The target is the carrier domain of the nonribosomal peptide synthetase benY from Aspergillus terreus.

Target sequence: TLETESEKILAQIWADLLHLDVGTLGPEDDILALGADSITAMRAVAMARIRGLGLTVSDIFATPTLAEMAQSARVVP

Starting design, a 68-residue minibinder: SDEREEVFRAIDALAEIVVAHELGPLTEDDRAELRRIRRVFRRYARRNPGAAELAQKFIDVIDELLAN

Here is the predicted structure of the unmutated complex.
């Protein structure tokens, strides 16, 4: 199950962007396999930043599972 | 490659401007940066025909932002 606040934030962002139920997402889900592309990645970076998480498109493609992505993200003011 | 990295940095820069636009109207500095990013995507599309459709999607986003 999703454990960290960053994981929960990212799961909600990706659920919204990919039109999925957030309840179906777990930490090992690969958002590229679920249909993410460069456009959704750009939107995810923006949405995460608004929620206080710093993330890059490179981070998303390098670490596409929710757990890995959450570890790559940085809490920002 | 260097070209792919440049495109990723351009996407990240575009994301920054999208965030700024959520907070208020685009500044002239933001508009200048959007035009620079558009040039990056135009060059990338020209050099990489297999990526041209995707690059155009980013260009369309930029054009929509600039129209406001």
């Amino acid at each position: 199950t999703l454990e960290t606040e960053s994981e929960k934030i990212l799961a909600q962002i990706w659920a919204d962007l990919l039109h999925l139920d957030v309840g179906t997402l777990g930490p090992e889900d690969d958002i590229l396999a679920l249909g993410a592309d460069s456009i959704t990645a750009m939107r995810a970076v923006a949405m995460a930043r608004i929620r206080g998480l710093g993330l890059t498109v490179s981070d998303i493609f390098a670490t596409p599972t929710l757990a890995e992505m959450a570890q790559s993200a940085r809490v920002v003011p | 490659s260097d070209e792919r990295e440049e495109v990723f940095r351009a996407i990240d820069a575009l994301a920054e401007i999208v965030v700024a636009h959520e907070l208020g109207p685009l500044t002239e500095d933001d508009r200048a940066e959007l035009r620079r990013i558009r040039r990056v995507f135009r060059r990338y599309a020209r050099r990489n025909p297999g990526a041209a459709e995707l690059a155009q999607k980013f260009i369309d986003v930029i054009d929509e932002l600039l129209a406001n």

Every structure and outcome here is a computed prediction, and none has been tested in the laboratory.

Our first candidate is Leu54Glu, and predicted binding is greatly improved. In the starting design, Leu54 on the binder's third helix rests against Ser38 of the target. Glutamate turns that contact into a hydrogen bond, and the binder's Ala15 also picks up the target's Ala46. A polar side chain is plausibly a better neighbor for a serine hydroxyl than leucine is. This candidate becomes the current lead.

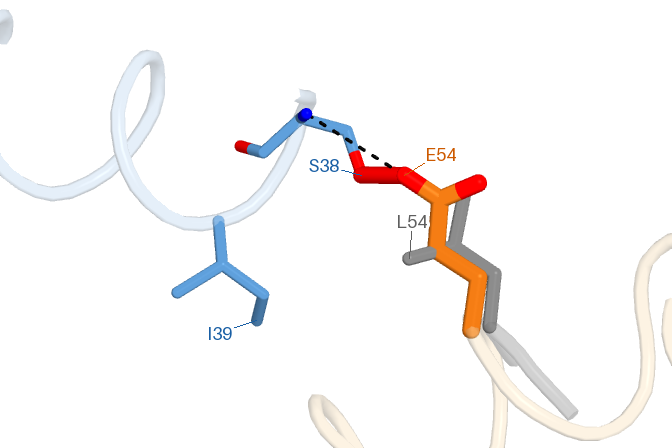
Leu54Glu beside the target's Ser38 and Ile39, with the old side chain in gray, the new one in orange and target residues in blue. Dashes in these pictures mark polar contacts in a single prediction; the discussion ignores those that don't recur across predictions.

On the binder's first helix, Ile11Leu is predicted to weaken binding severely. Ile11 nestles against Met42 and Val57 of the target, whereas the leucine variant cannot be placed with confidence. The two side chains are the same size but branch at different points, so this hydrophobic spot may be particular about shape. We keep isoleucine.

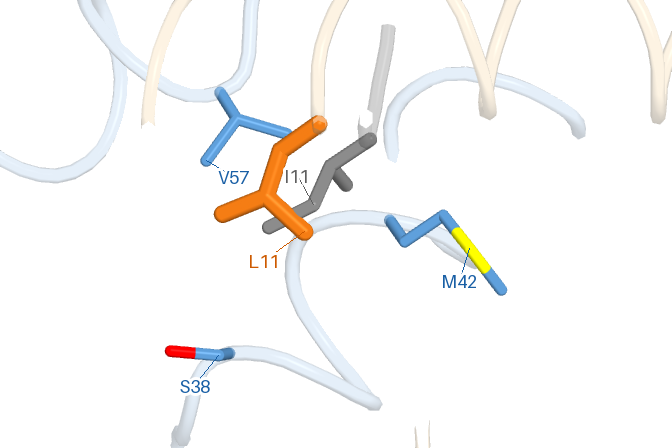
Ile11Leu, shown with the target's Ser38, Met42 and Val57.

Next comes Phe8Tyr/Ile11Leu, which underperforms badly in silico and is dropped. In the current lead, Phe8 lies against the target's Val57, Ser58 and Phe61, alongside the patch that Ile11 covers. The double mutant has no reliable binding arrangement. Since Ile11Leu does comparable harm alone, we learn little here about the tyrosine.

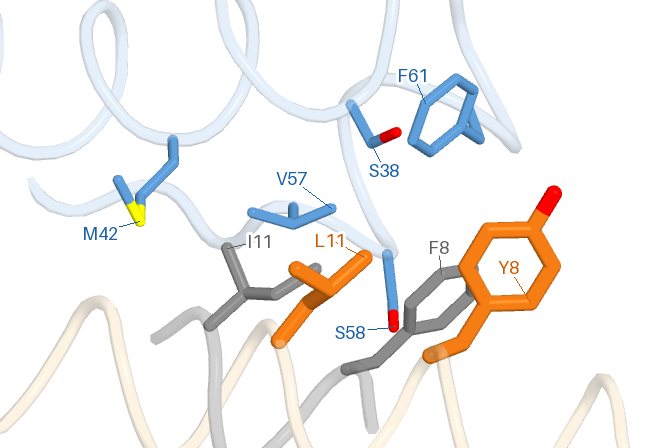
Phe8Tyr/Ile11Leu, with target residues Ser38, Met42, Val57, Ser58 and Phe61.

With Lys57Gln, predicted affinity rises. The binder's residue 57, on the third helix, leans on the target's Ile39 both before and after, so the contacts alone do not explain the gain. One possibility is that a neutral amide sits more comfortably than a positive charge beside a hydrophobic side chain. Gln57 joins Glu54 in the current lead.

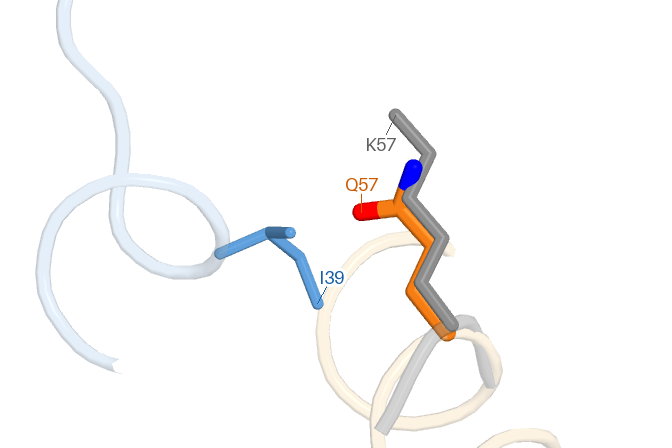
Lys57Gln next to Ile39 of the target.

Now Ile11Leu is tried in this updated background, and predicted binding is sharply reduced. Where isoleucine meets the target's Met42 and Val57, leucine again leaves the complex without a convincing structure. The glutamine on the third helix does not rescue it, and Ile11 stays.

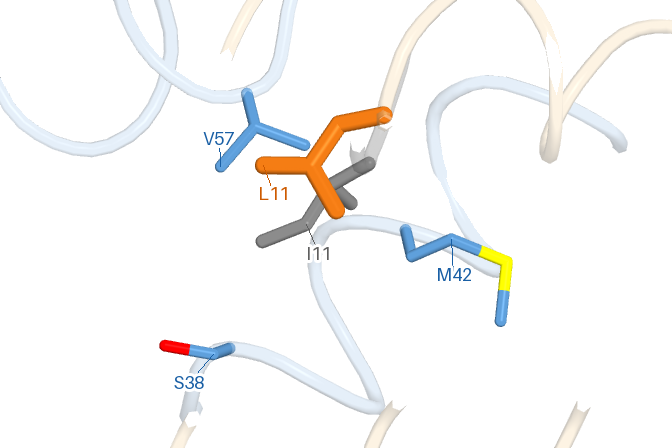
Ile11Leu among the target's Ser38, Met42 and Val57.

Val61Phe, on the binder's third helix, is predicted to weaken binding. The valine only grazes the target's Met42. Phenylalanine makes real contact with it, and the binder's Leu14 comes against that methionine too. More contact is therefore no guarantee of a better design; perhaps the ring crowds a region where Ile11, Ala15 and Phe58 of the binder already converge. Valine is retained.

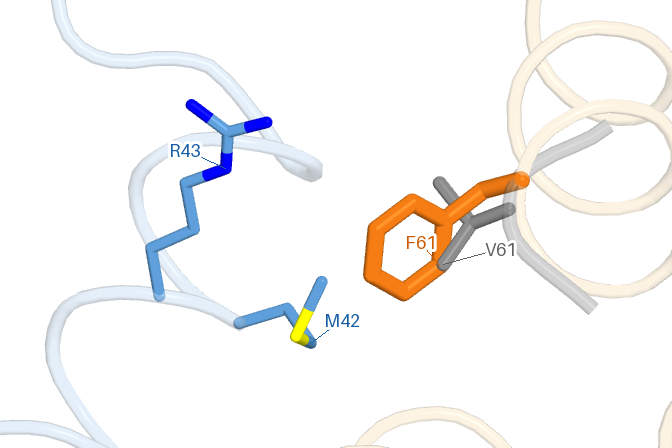
Val61Phe near Met42 and Arg43 of the target.

The pair Glu54Asp/Gln57Thr is predicted to be highly damaging. The current lead uses these positions to hydrogen-bond with the target's Ser38 and to touch its Ile39, but the variant's placement is uncertain. Both replacements are shorter, and both are less favorable in a helix. Either reach or helix stability could be at issue, and we cannot assign the loss to one mutation. Neither is kept.

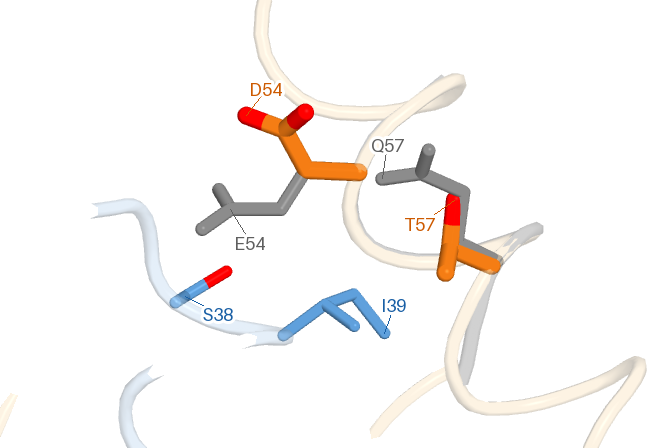
Glu54Asp/Gln57Thr laid onto the earlier design's pose, with the target's Ser38 and Ile39.

For Leu23Gln, predicted affinity falls steeply. Neither leucine nor glutamine holds a consistent contact with the target at this point on the first helix, so the interface offers no direct explanation. The leucine may help support the binder's own fold, though that is conjecture. It remains in the current lead.

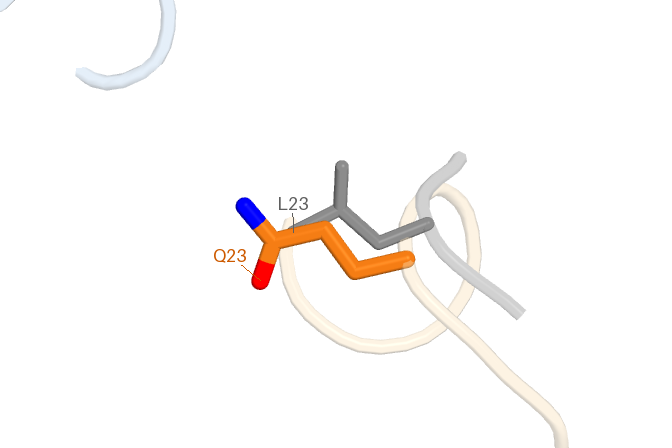
Leu23Gln on the binder, with no target residue near enough to be drawn.

Phe8Tyr/Val19Ala outperforms the current lead in silico. Tyrosine keeps the aromatic contact with the target's Val57, Ser58 and Phe61, while alanine, further along the first helix, still meets the target's Ala46, Arg49 and Ile50, as valine did. Elsewhere, the binder's Leu14 gains contact with the target's Met42, and the binder's Asp12 stops packing against the target's Val57.

The smaller residue at 19 might let the helix settle differently, or the new hydroxyl at 8 might help, but no candidate separates these effects. We carry both mutations forward. We can also see that Tyr8 is compatible with a good predicted interface when the binder has isoleucine at 11.

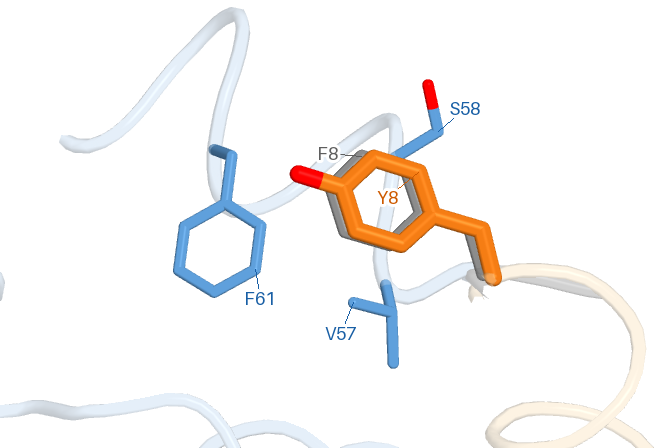
The Phe8Tyr mutation against the target's Val57, Ser58 and Phe61.

We turn to Ala15Glu/Glu16Arg, for which predicted binding is drastically reduced. The binder's Ala15 is tucked against Met42, Val45 and Ala46 of the target, and its Glu16 just brushes the target's Arg49. No trustworthy complex emerges for the variant. Glutamate would push a charge into a snug hydrophobic site, and arginine would bring like charges together. Either could contribute, and both are discarded.

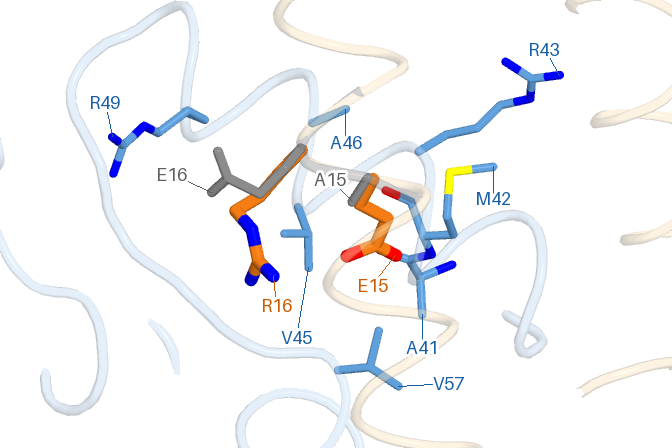
Ala15Glu/Glu16Arg laid onto the earlier design's pose, with target residues including Met42, Val45, Ala46 and Arg49.

Ile11Leu, now alongside Tyr8 and Ala19, underperforms by a wide margin in silico. This time the leucine does have a modelled position, touching the target's Met42 and Val57 just as isoleucine does. The contacts therefore do not account for the loss, but the consistent result across backgrounds suggests that isoleucine's branching matters. The current lead is unchanged.

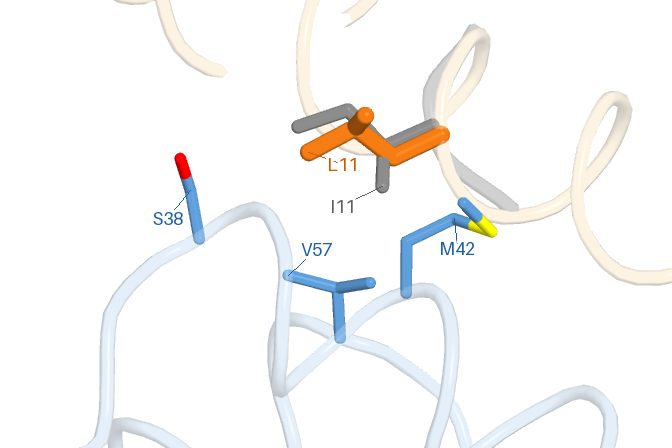
Ile11Leu in relation to Ser38, Met42 and Val57 on the target.

Phe58Ala is predicted to weaken binding greatly. From the binder's third helix, Phe58 spans the target's Ser38, Ile39 and Met42. With only a methyl group there, the binder finds no well-defined place on the target. Removing the ring probably strips away a major piece of hydrophobic packing, so we keep phenylalanine.

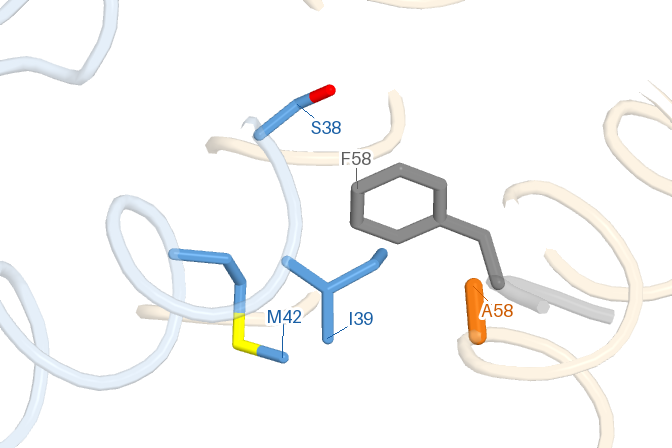
Phe58Ala facing the target's Ser38, Ile39 and Met42.

With Glu16Ser, predicted binding is essentially unchanged. The binder's Glu16 forms a salt bridge with the target's Arg49 in the starting design, but hardly reaches it in the current lead, and serine makes no lasting target contact. That charge pair appears to be dispensable. With nothing gained, glutamate stays.

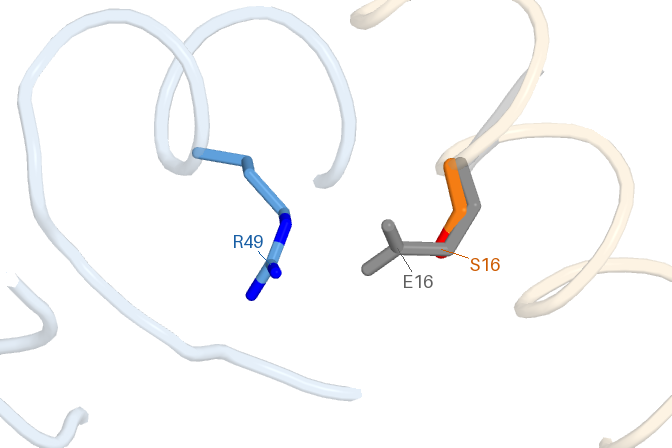
Glu16Ser and the target's Arg49.

When we try Ala19Trp, predicted affinity falls. Tryptophan touches the same target residues as alanine: Ala46, Arg49 and Ile50. Valine touched them as well, so the identity of the partners does not distinguish these side chains. A reasonable inference is that a small residue already fills the space, and a bulky indole fits less easily. Ala19 is retained.

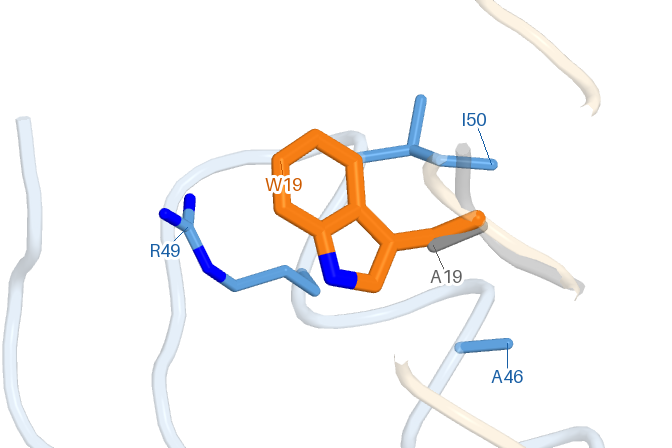
Ala19Trp alongside Ala46, Arg49 and Ile50 of the target.

Phe58Trp is predicted to be severely damaging. Phenylalanine's contacts with the target's Ser38, Ile39 and Met42 give way to a complex that cannot be modelled confidently. Taken with the alanine result, this suggests a site with a narrow size preference, where being aromatic is not enough. We stay with Phe58.

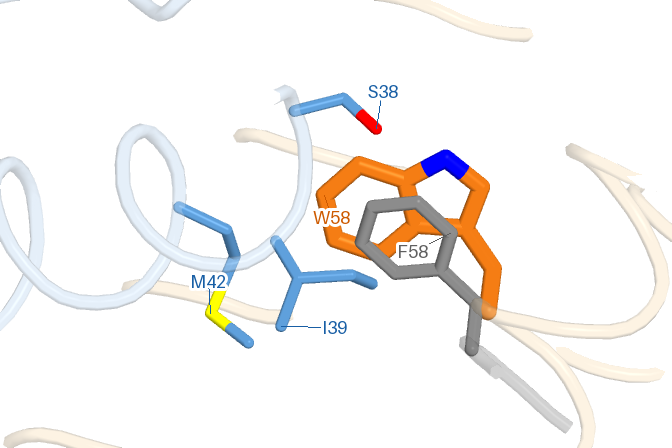
Phe58Trp with the target's Ser38, Ile39 and Met42.

The combination Leu14Trp/Phe58Ile heavily underperforms in silico. Both original residues touch the target's Met42, Leu14 from the first helix and Phe58 from the third, and the latter also covers the target's Ser38 and Ile39. The variant has no dependable docking position. Losing the phenyl ring could be enough, given the other replacements at 58, but the tryptophan's share is unknown. We keep neither mutation.

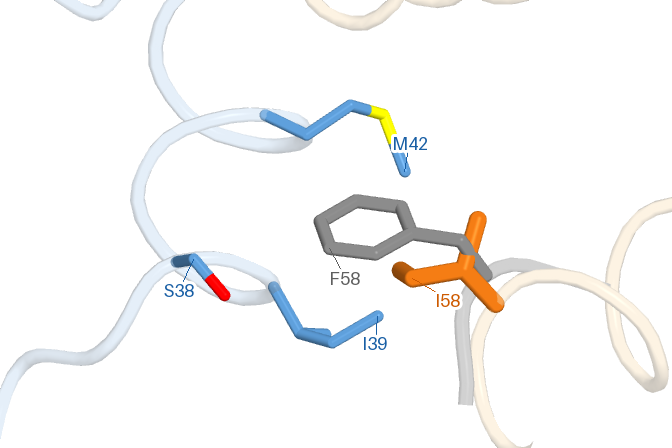
The Phe58Ile mutation laid onto the earlier design's pose, beside target residues Ser38, Ile39 and Met42.

Glu54Ser is predicted to be tolerated, with the variant about level with the current lead. Glutamate's hydrogen bond to the target's Ser38 is replaced by only a glancing contact. This refines our reading of Leu54Glu: the hydrogen bond seems unnecessary, and the benefit may come mostly from exchanging leucine for a suitable polar residue. Glu54 remains in place.

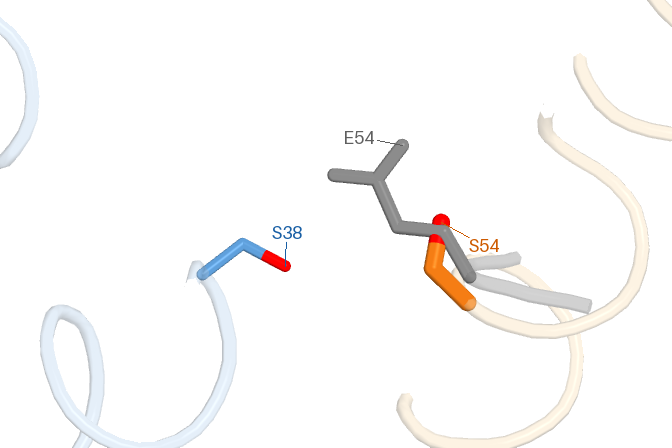
Glu54Ser close to Ser38 of the target.

Glu22Met is predicted to strengthen binding. The binder's residue 22, toward the end of the first helix, lies against the target's Ile50 in both versions, and with methionine present the binder's Leu23 reaches Ile50 too. A flexible nonpolar side chain likely suits that isoleucine better than a carboxylate does. This candidate takes over as the current lead.

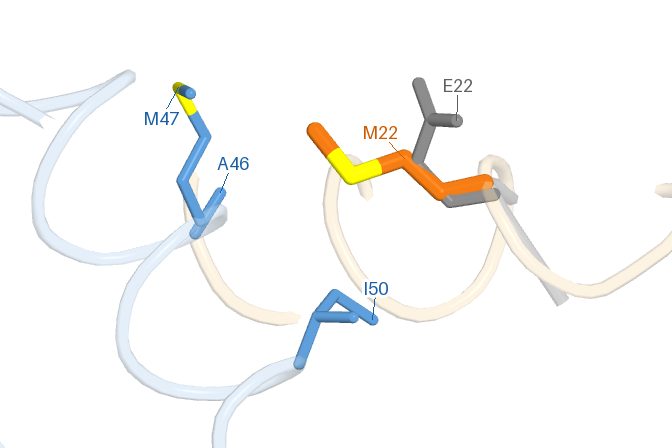
Glu22Met with the target's Ala46, Met47 and Ile50.

With Val18Asn, predicted affinity falls sharply. Val18, on the binder's first helix, sits against Met42 and Ala46 of the target, while the asparagine variant yields no credible complex. Asparagine is similar in size, but its amide would probably lack hydrogen-bonding partners on this nonpolar surface. Valine stays.

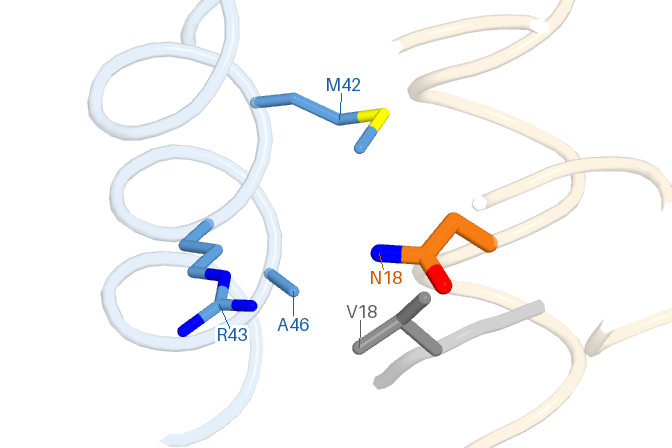
Val18Asn near the target's Met42, Arg43 and Ala46.

The best design overall carries Phe8Tyr/Val19Ala/Glu22Met/Leu54Glu/Lys57Gln. It far outperforms the starting design in silico, and its interface is predicted with confidence.

Final design: SDEREEVYRAIDALAEIVAAHMLGPLTEDDRAELRRIRRVFRRYARRNPGAAEEAQQFIDVIDELLAN

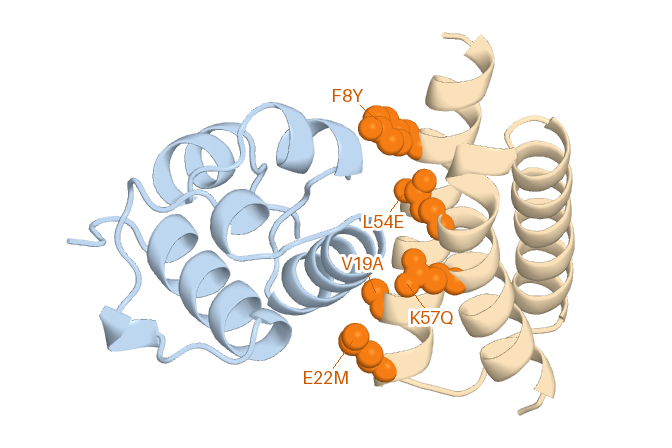
The whole final complex, with the target in pale blue, the binder in pale orange and the side chains that differ from the start as orange spheres.

So what does this target want from a binder? The predictions favor closely fitted hydrophobic packing around its Met42. On the binder, that means isoleucine at 11, nonpolar valine at 18 and phenylalanine at 58, supported by Leu14 and a small Ala15. Toward one end of the first helix, an aromatic residue at 8 covers the target's Val57, Ser58 and Phe61, and the binder's Asp12 hydrogen-bonds to the backbone of that valine, although Asp12 was never varied. Toward the other end, the predictions favor a small residue at 19, with methionine at 22 and leucine at 23 against the target's Ile50.

At the target's Ser38 and Ile39, they favor glutamate or serine at binder position 54 and glutamine over lysine at 57. The salt bridge from the binder's Glu16 to the target's Arg49 is present in the final model but appears optional. The changes to avoid in the binder, according to these predictions, are leucine at 11, shrinking or enlarging Phe58, polar replacements at 18 or 23, and bulky rings at 19 or 61. The pairs Ala15Glu/Glu16Arg, Glu54Asp/Gln57Thr and Leu14Trp/Phe58Ile are also disfavored, with the contribution of each individual mutation unresolved.